Interviewer: This site on a bacterial ferredoxin subunit of nitrite reductase and ring-hydroxylating dioxygenase is mostly loops, mixing greasy side chains with charges and exposed backbone. How can a 63-residue helical minibinder cover the grease while accommodating the polar groups?

The target is: MKTVSVATTSQIKEGELLAVKVENQKVLLTKIDDRIYAVENKCPHLGMPLAKGKVCDRAVTCRWHGASFDLTTGENVKWVDSFVGIPLPEWSHQALSIGKSAQSIKTYPVTTQGDEVSISI

The starting binder is: QMHHLSPKEVREEILEILEGMRDFTAEFEEMVKEDPKNAAEHYRKLEIMEGFAIFKINMLLNQ

Co-folded model of the target and the binder:
Amino acid sequence: MKTVSVATTSQIKEGELLAVKVENQKVLLTKIDDRIYAVENKCPHLGMPLAKGKVCDRAVTCRWHGASFDLTTGENVKWVDSFVGIPLPEWSHQALSIGKSAQSIKTYPVTTQGDEVSISI
Amino acid sequence: QMHHLSPKEVREEILEILEGMRDFTAEFEEMVKEDPKNAAEHYRKLEIMEGFAIFKINMLLNQ
Repeated sequence: MKTVSVATTSQIKEGELLAVKVENQKVLLTKIDDRIYAVENKCPHLGMPLAKGKVCDRAVTCRWHGASFDLTTGENVKWVDSFVGIPLPEWSHQALSIGKSAQSIKTYPVTTQGDEVSISI
Repeated sequence: QMHHLSPKEVREEILEILEGMRDFTAEFEEMVKEDPKNAAEHYRKLEIMEGFAIFKINMLLNQ
């Protein structure tokens, strides 16, 4: 595990997502209550990037099938329930999952020193 | 489906589905370009996504 500089604090806006690529890993940075968090930029359902997902409260919702993840912990808070933002009836959610149970996403420890943001990878 | 959508609402949802599929395909092509060794597995996922789009459109048209 090593610490890599990935952004400046000013590049990361409160409640917004900043996608970075670090040693072939896609990472998503965010600022919540003036603290910076880093999570894997990959939805475990189909592997699509989370960067264009919708942020509400402290969670990002994947734009494709609606899986949602807490940005501070990486925990799955909602599994697949929609198609391209359009809700699907509950009876179809098991088929939508394509045999994949709910999964959480990876988090990375963040350190800040002055304006410099680094993650442990 | 107990609640009917108007013809205008059906058209609007179909357009949203088609726009979503265009955007998904564009992002999917970039993902395959970055990971060509797993292209076949990735294209299977695209087939699944296309199947759900067809399924949802048929539900709208047969409400």

Designer: We can compare each round's replacements with the reference, the best design so far. All structures and shifts in binding come from computation, with no experimental check.

Interviewer: What does E13Y do, in the binder's first helix?

Designer: Predicted binding is stronger, so it becomes the reference. Glu13 only grazes the target's Ile86, whereas tyrosine rests against it, plausibly a better neighbour than an acid. Elsewhere, binder Asp23 loses its salt bridge to target Arg63.

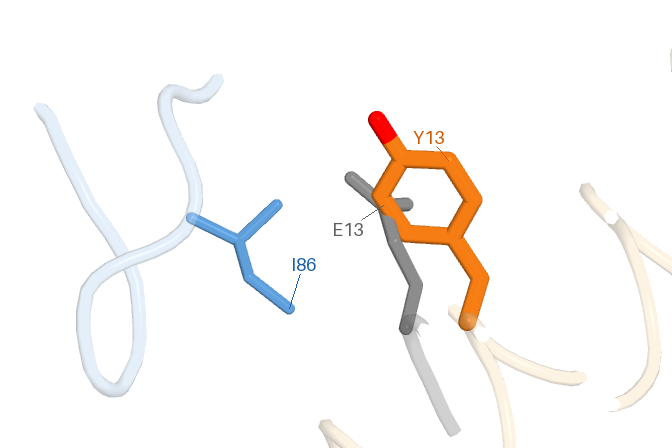
E13Y beside target Ile86, with the old side chain gray, the new one orange and target residues blue. Here and below, any dashes link polar atoms that lie close in one sampled model; the discussion ignores those that don't recur across predictions.

Interviewer: And F52Q, in the second helix?

Designer: It strengthens predicted binding and is kept. Phe52 touches the target's Phe83, Leu88, Ala95 and Leu96. Glutamine retains Phe83 and hydrogen-bonds to target His65, while the Asp23 salt bridge returns. These polar gains may outweigh the lost packing.

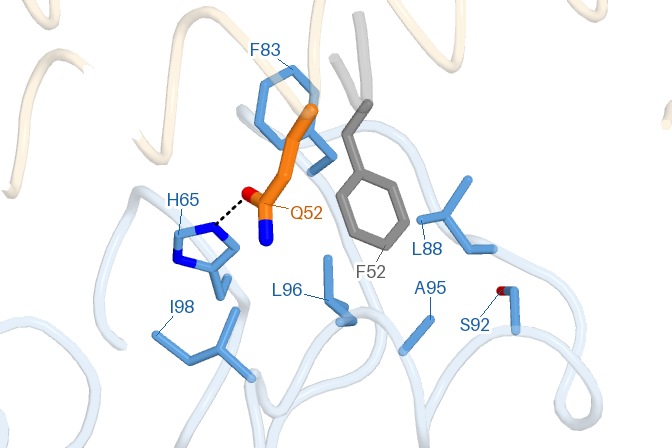
F52Q with target His65, Phe83, Leu88, Ala95 and Leu96.

Interviewer: What about G20F+D23V, in the first helix?

Designer: Predicted binding is far weaker. In the reference, Gly20 lies near target Trp64 and Val84, and Asp23 meets target Arg63 and Trp64. The variant cannot be placed reliably, so crowding and a lost salt bridge are only possibilities, and neither replacement takes the blame alone.

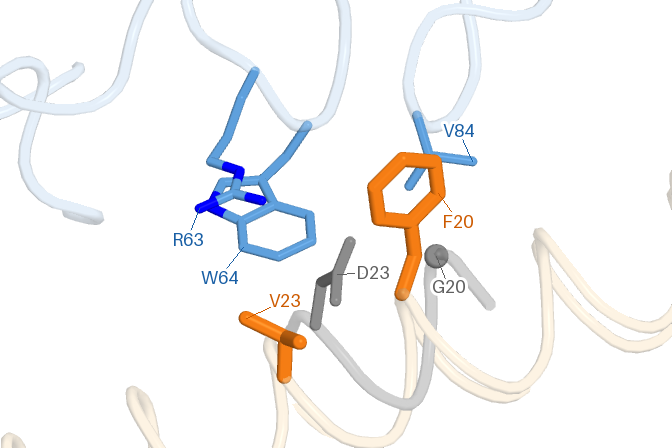
G20F+D23V with target Arg63, Trp64 and Val84.

Interviewer: How does neighbouring F24V fare?

Designer: It weakens predicted binding. Phe24 spans the target's Leu46, Met48 and Trp64, and valine no longer reaches Leu46. The smaller side chain probably covers this patch less fully.

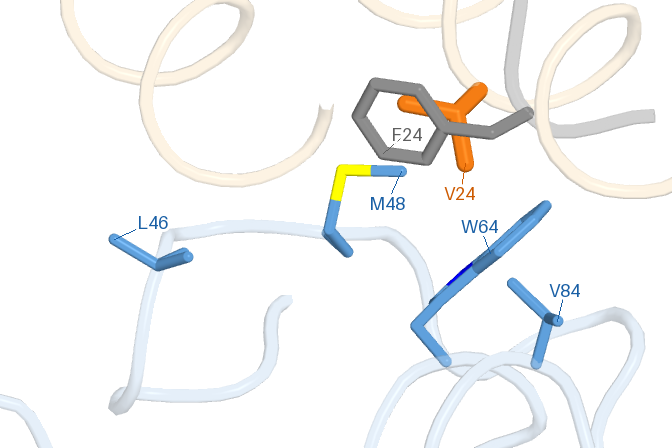
F24V with target Leu46, Met48 and Trp64.

Interviewer: And E16Q, earlier in that helix?

Designer: Binding is predicted to be stronger, and Gln16 joins the reference. It still lies against target Ile86 and adds a hydrogen bond to the target backbone at Val84. An amide can donate such a bond and carries no charge, either of which might help.

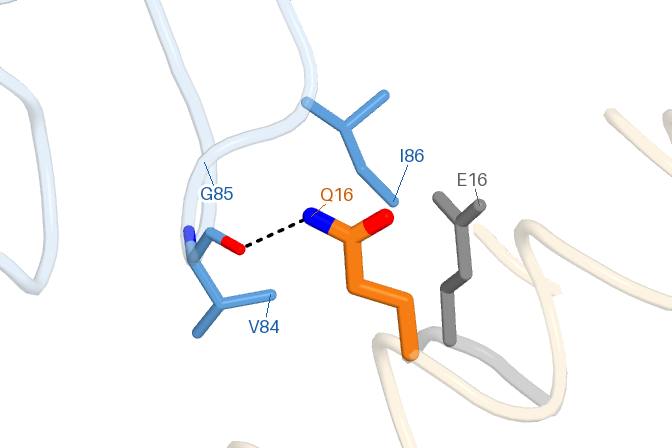
E16Q with target Val84, Gly85 and Ile86.

Interviewer: What happens with E27Y, further along?

Designer: The prediction is weaker binding. Glu27 lies against the target's Met48 and Pro49, while tyrosine keeps only Met48. The ring apparently fits this loop less well.

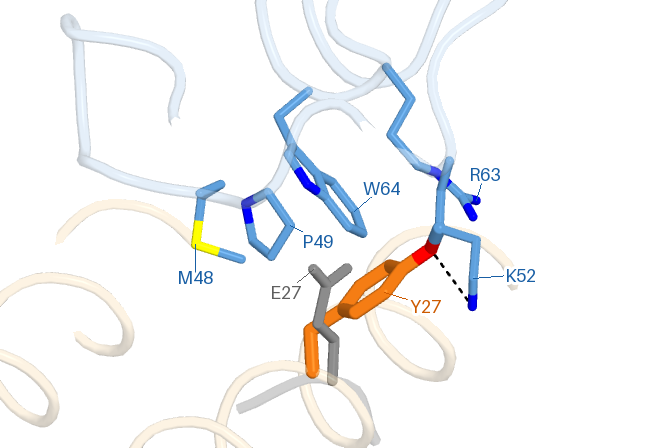
E27Y with target Met48, Pro49, Lys52 and Arg63.

Interviewer: And E27K at the same position?

Designer: Here predicted binding is far weaker, so Glu27 stays. Lysine also loses target Pro49, which cannot explain why it fares worse than tyrosine. Its positive charge may be unwelcome near the target's Lys52 and Arg63.

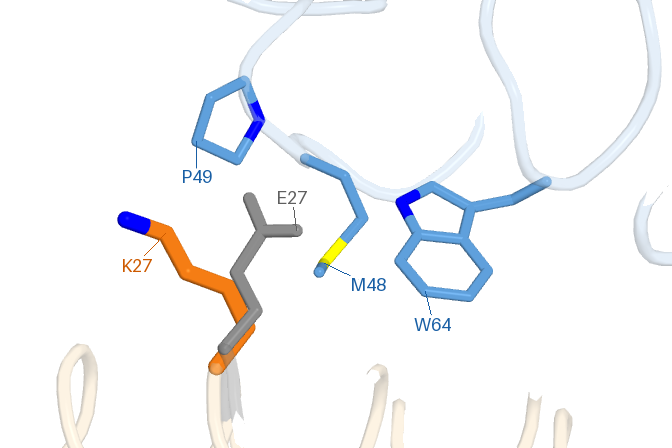
E27K with target Met48, Pro49 and Trp64.

Interviewer: What does I17V do, also in the first helix?

Designer: Predicted binding hardly changes, and Ile17 remains. Isoleucine sits against target Phe83 and Ile86, which the shorter valine merely brushes. Binder Lys56 picks up Ile86, perhaps compensating.

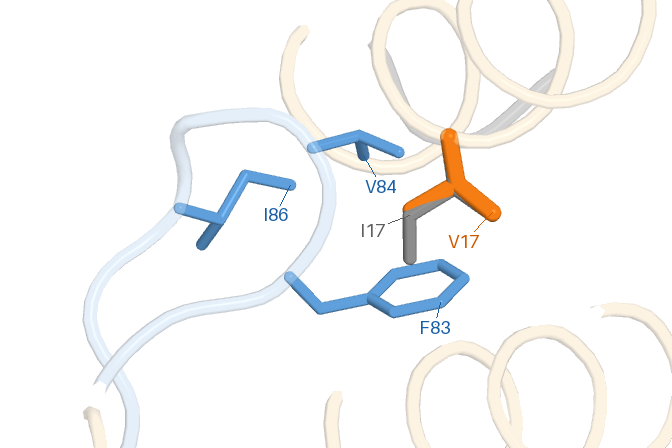
I17V with target Phe83, Val84 and Ile86.

Interviewer: Back at binder position 24, what about F24L?

Designer: Modelled binding is weaker. Leucine touches target Met48 and Trp64 just as phenylalanine does, so those contacts alone don't explain it. Together with valine, it suggests that a broad aromatic face matters here.

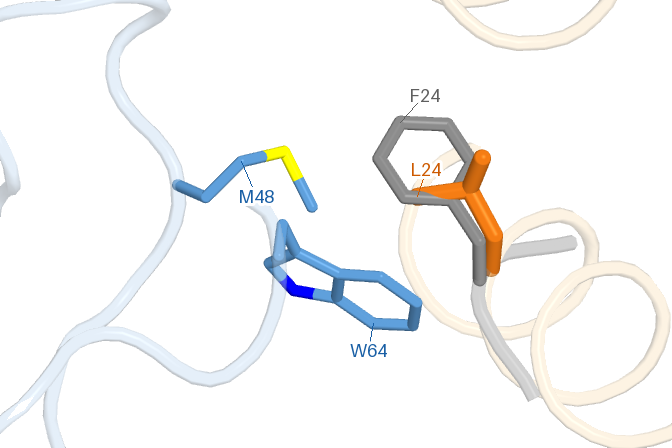
F24L with target Met48 and Trp64.

Interviewer: And F24D+K56E, one in each helix?

Designer: The pair makes predicted binding far weaker, with no trustworthy arrangement of the complex. In the reference, Phe24 covers target Met48 and Trp64, and Lys56 leans on target Leu88. Acids probably suit these greasy surfaces poorly, though their effects can't be separated.

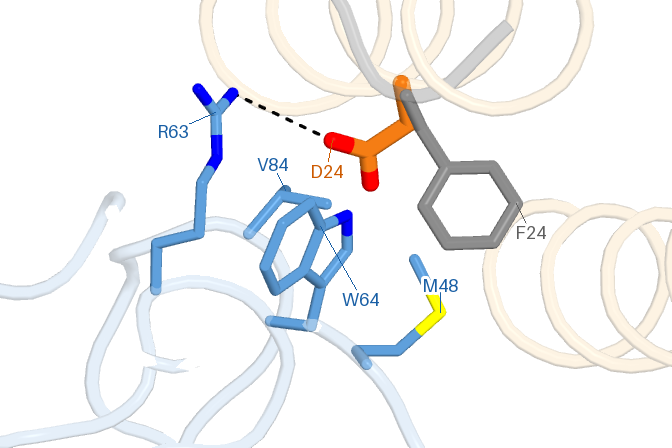
F24D with target Met48, Arg63, Trp64 and Val84.

Interviewer: How does Y13W compare?

Designer: It comes out weaker in predicted binding, so Tyr13 stays. Both rings rest on target Ile86, and the contacts offer no explanation. The larger ring gains no new partner.

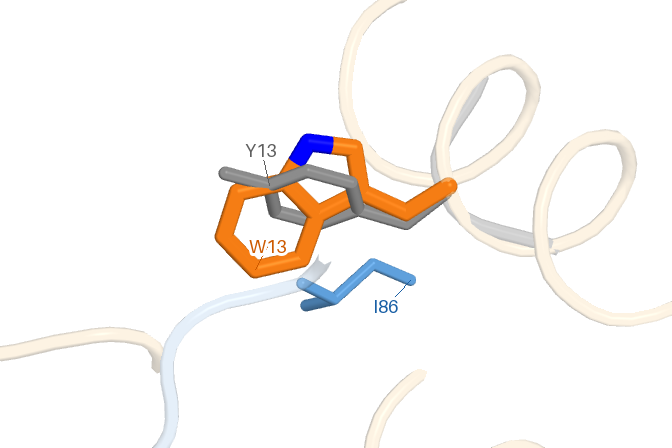
Y13W beside target Ile86.

Interviewer: What about K56V, in the second helix?

Designer: Predicted binding is far stronger, making this the reference. Valine keeps lysine's contact with target Leu88 and adds Phe83, probably filling a hydrophobic spot without the cost of burying a charge. Binder Met2 also reaches target Pro89, and Gln52 hydrogen-bonds to the target backbone at Leu96.

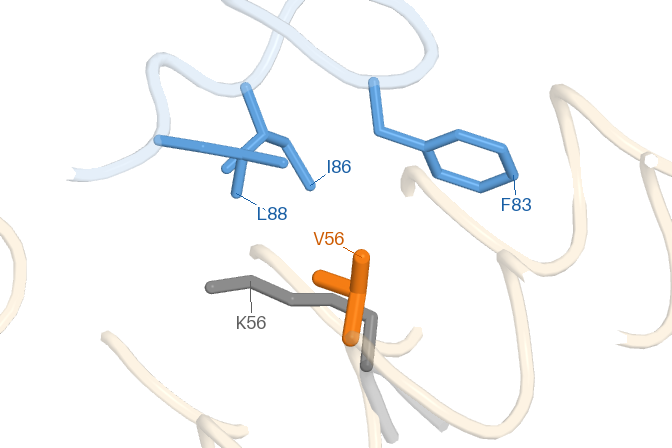
K56V with target Phe83, Ile86 and Leu88.

Interviewer: And F28V+Q52L, across both helices?

Designer: Together they give stronger predicted binding, and both carry forward. Val28 touches target Met48, where Phe28 has no steady partner. Leu52 gives up glutamine's hydrogen bonds but nestles among target His65, Phe83, Leu96 and Ile98. Better packing may be the reason, but neither replacement can be credited alone.

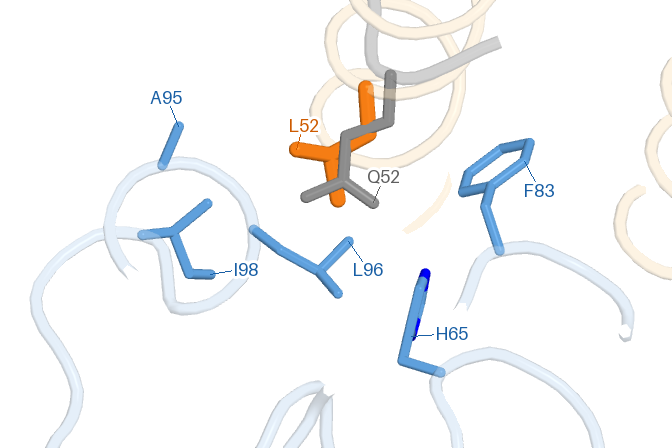
Q52L with target His65, Phe83, Leu96 and Ile98.

Interviewer: What does M59L do, near the second helix's end?

Designer: It leaves predicted binding about level, and Met59 is retained. Methionine touches target Pro89 and Trp91, leucine only Trp91, so this proline contact seems to add little.

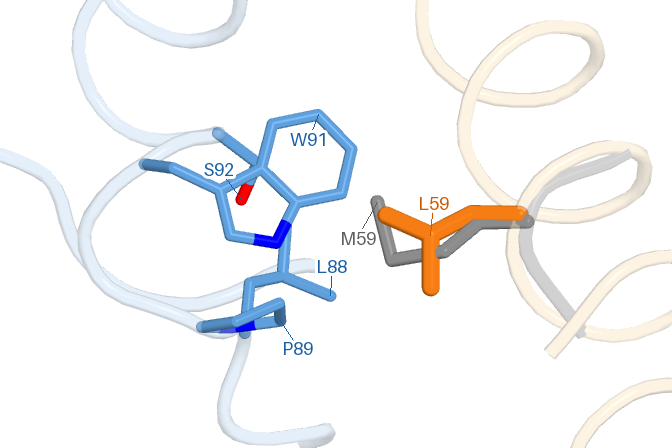
M59L with target Pro89 and Trp91.

Interviewer: And Y13K?

Designer: Predicted binding is essentially unchanged, so the reference stands. Lysine also lies against target Ile86, presumably through its hydrocarbon stem. Tyrosine's advantage over glutamate may therefore owe more to removing an acid than to adding a ring.

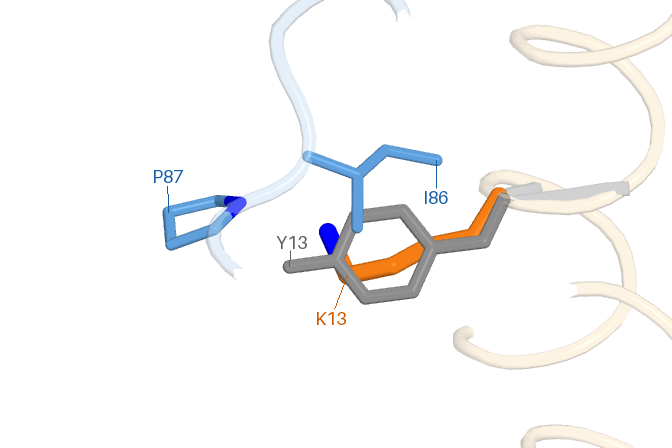
Y13K with target Ile86 and Pro87.

Interviewer: How about Q16V?

Designer: There is little difference in predicted binding, and Gln16 stays. Valine keeps target Ile86 but loses the hydrogen bond to Val84. That bond looks dispensable, suggesting that glutamine mainly helps by replacing a negative charge.

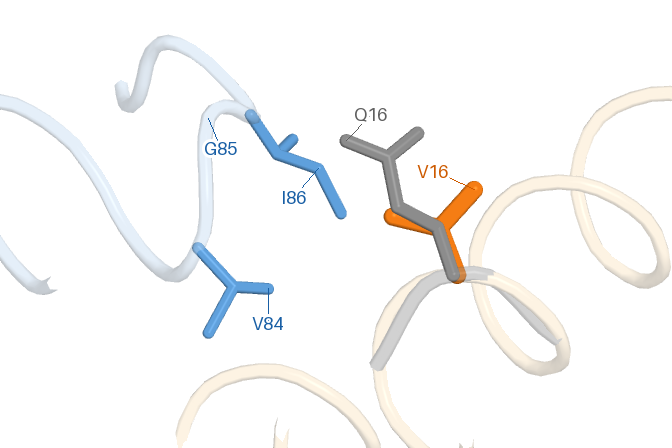
Q16V with target Val84, Gly85 and Ile86.

Interviewer: Which design comes out best overall?

Designer: The one carrying E13Y+E16Q+F28V+F52L+K56V, whose predicted binding is far stronger than the starting binder's.

Its sequence is: QMHHLSPKEVREYILQILEGMRDFTAEVEEMVKEDPKNAAEHYRKLEIMEGLAIFVINMLLNQ

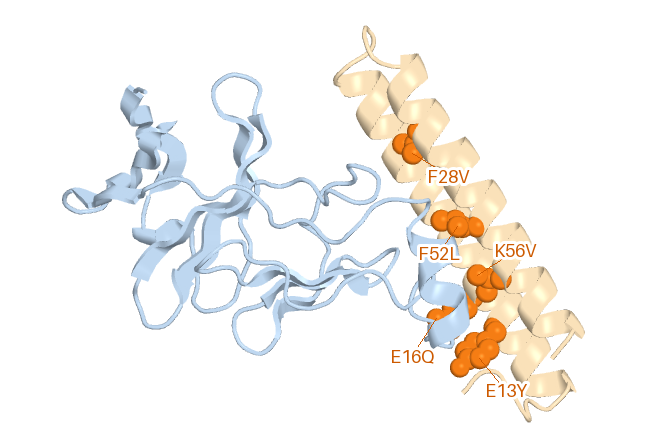
The whole complex, with the target pale blue, the binder pale orange and side chains that differ from the start as orange spheres.

Interviewer: So what does this target want from a binder?

Designer: The predictions favor hydrophobic cover around the target's Phe83 and Leu88, especially from a compact nonpolar residue at binder position 56. Binder Ile17, Met49 and Ala53 surround Phe83 too, as does Leu52, favored in combination with Val28. The binder's Phe55 and Met59 cover target Trp91.

Against target Met48 and Trp64, they favor phenylalanine at position 24, with glutamate nearby at 27. Binder Asp23 and Glu34 supply salt bridges to target Arg63 and Lys26. Positions 13 and 16 accept varied side chains that reach target Ile86.

They disfavor glutamate at 13 or 16, tryptophan at 13, smaller aliphatic residues at 24, tyrosine and especially lysine at 27, and lysine at 56. The combinations G20F+D23V and F24D+K56E are also predicted to weaken binding sharply.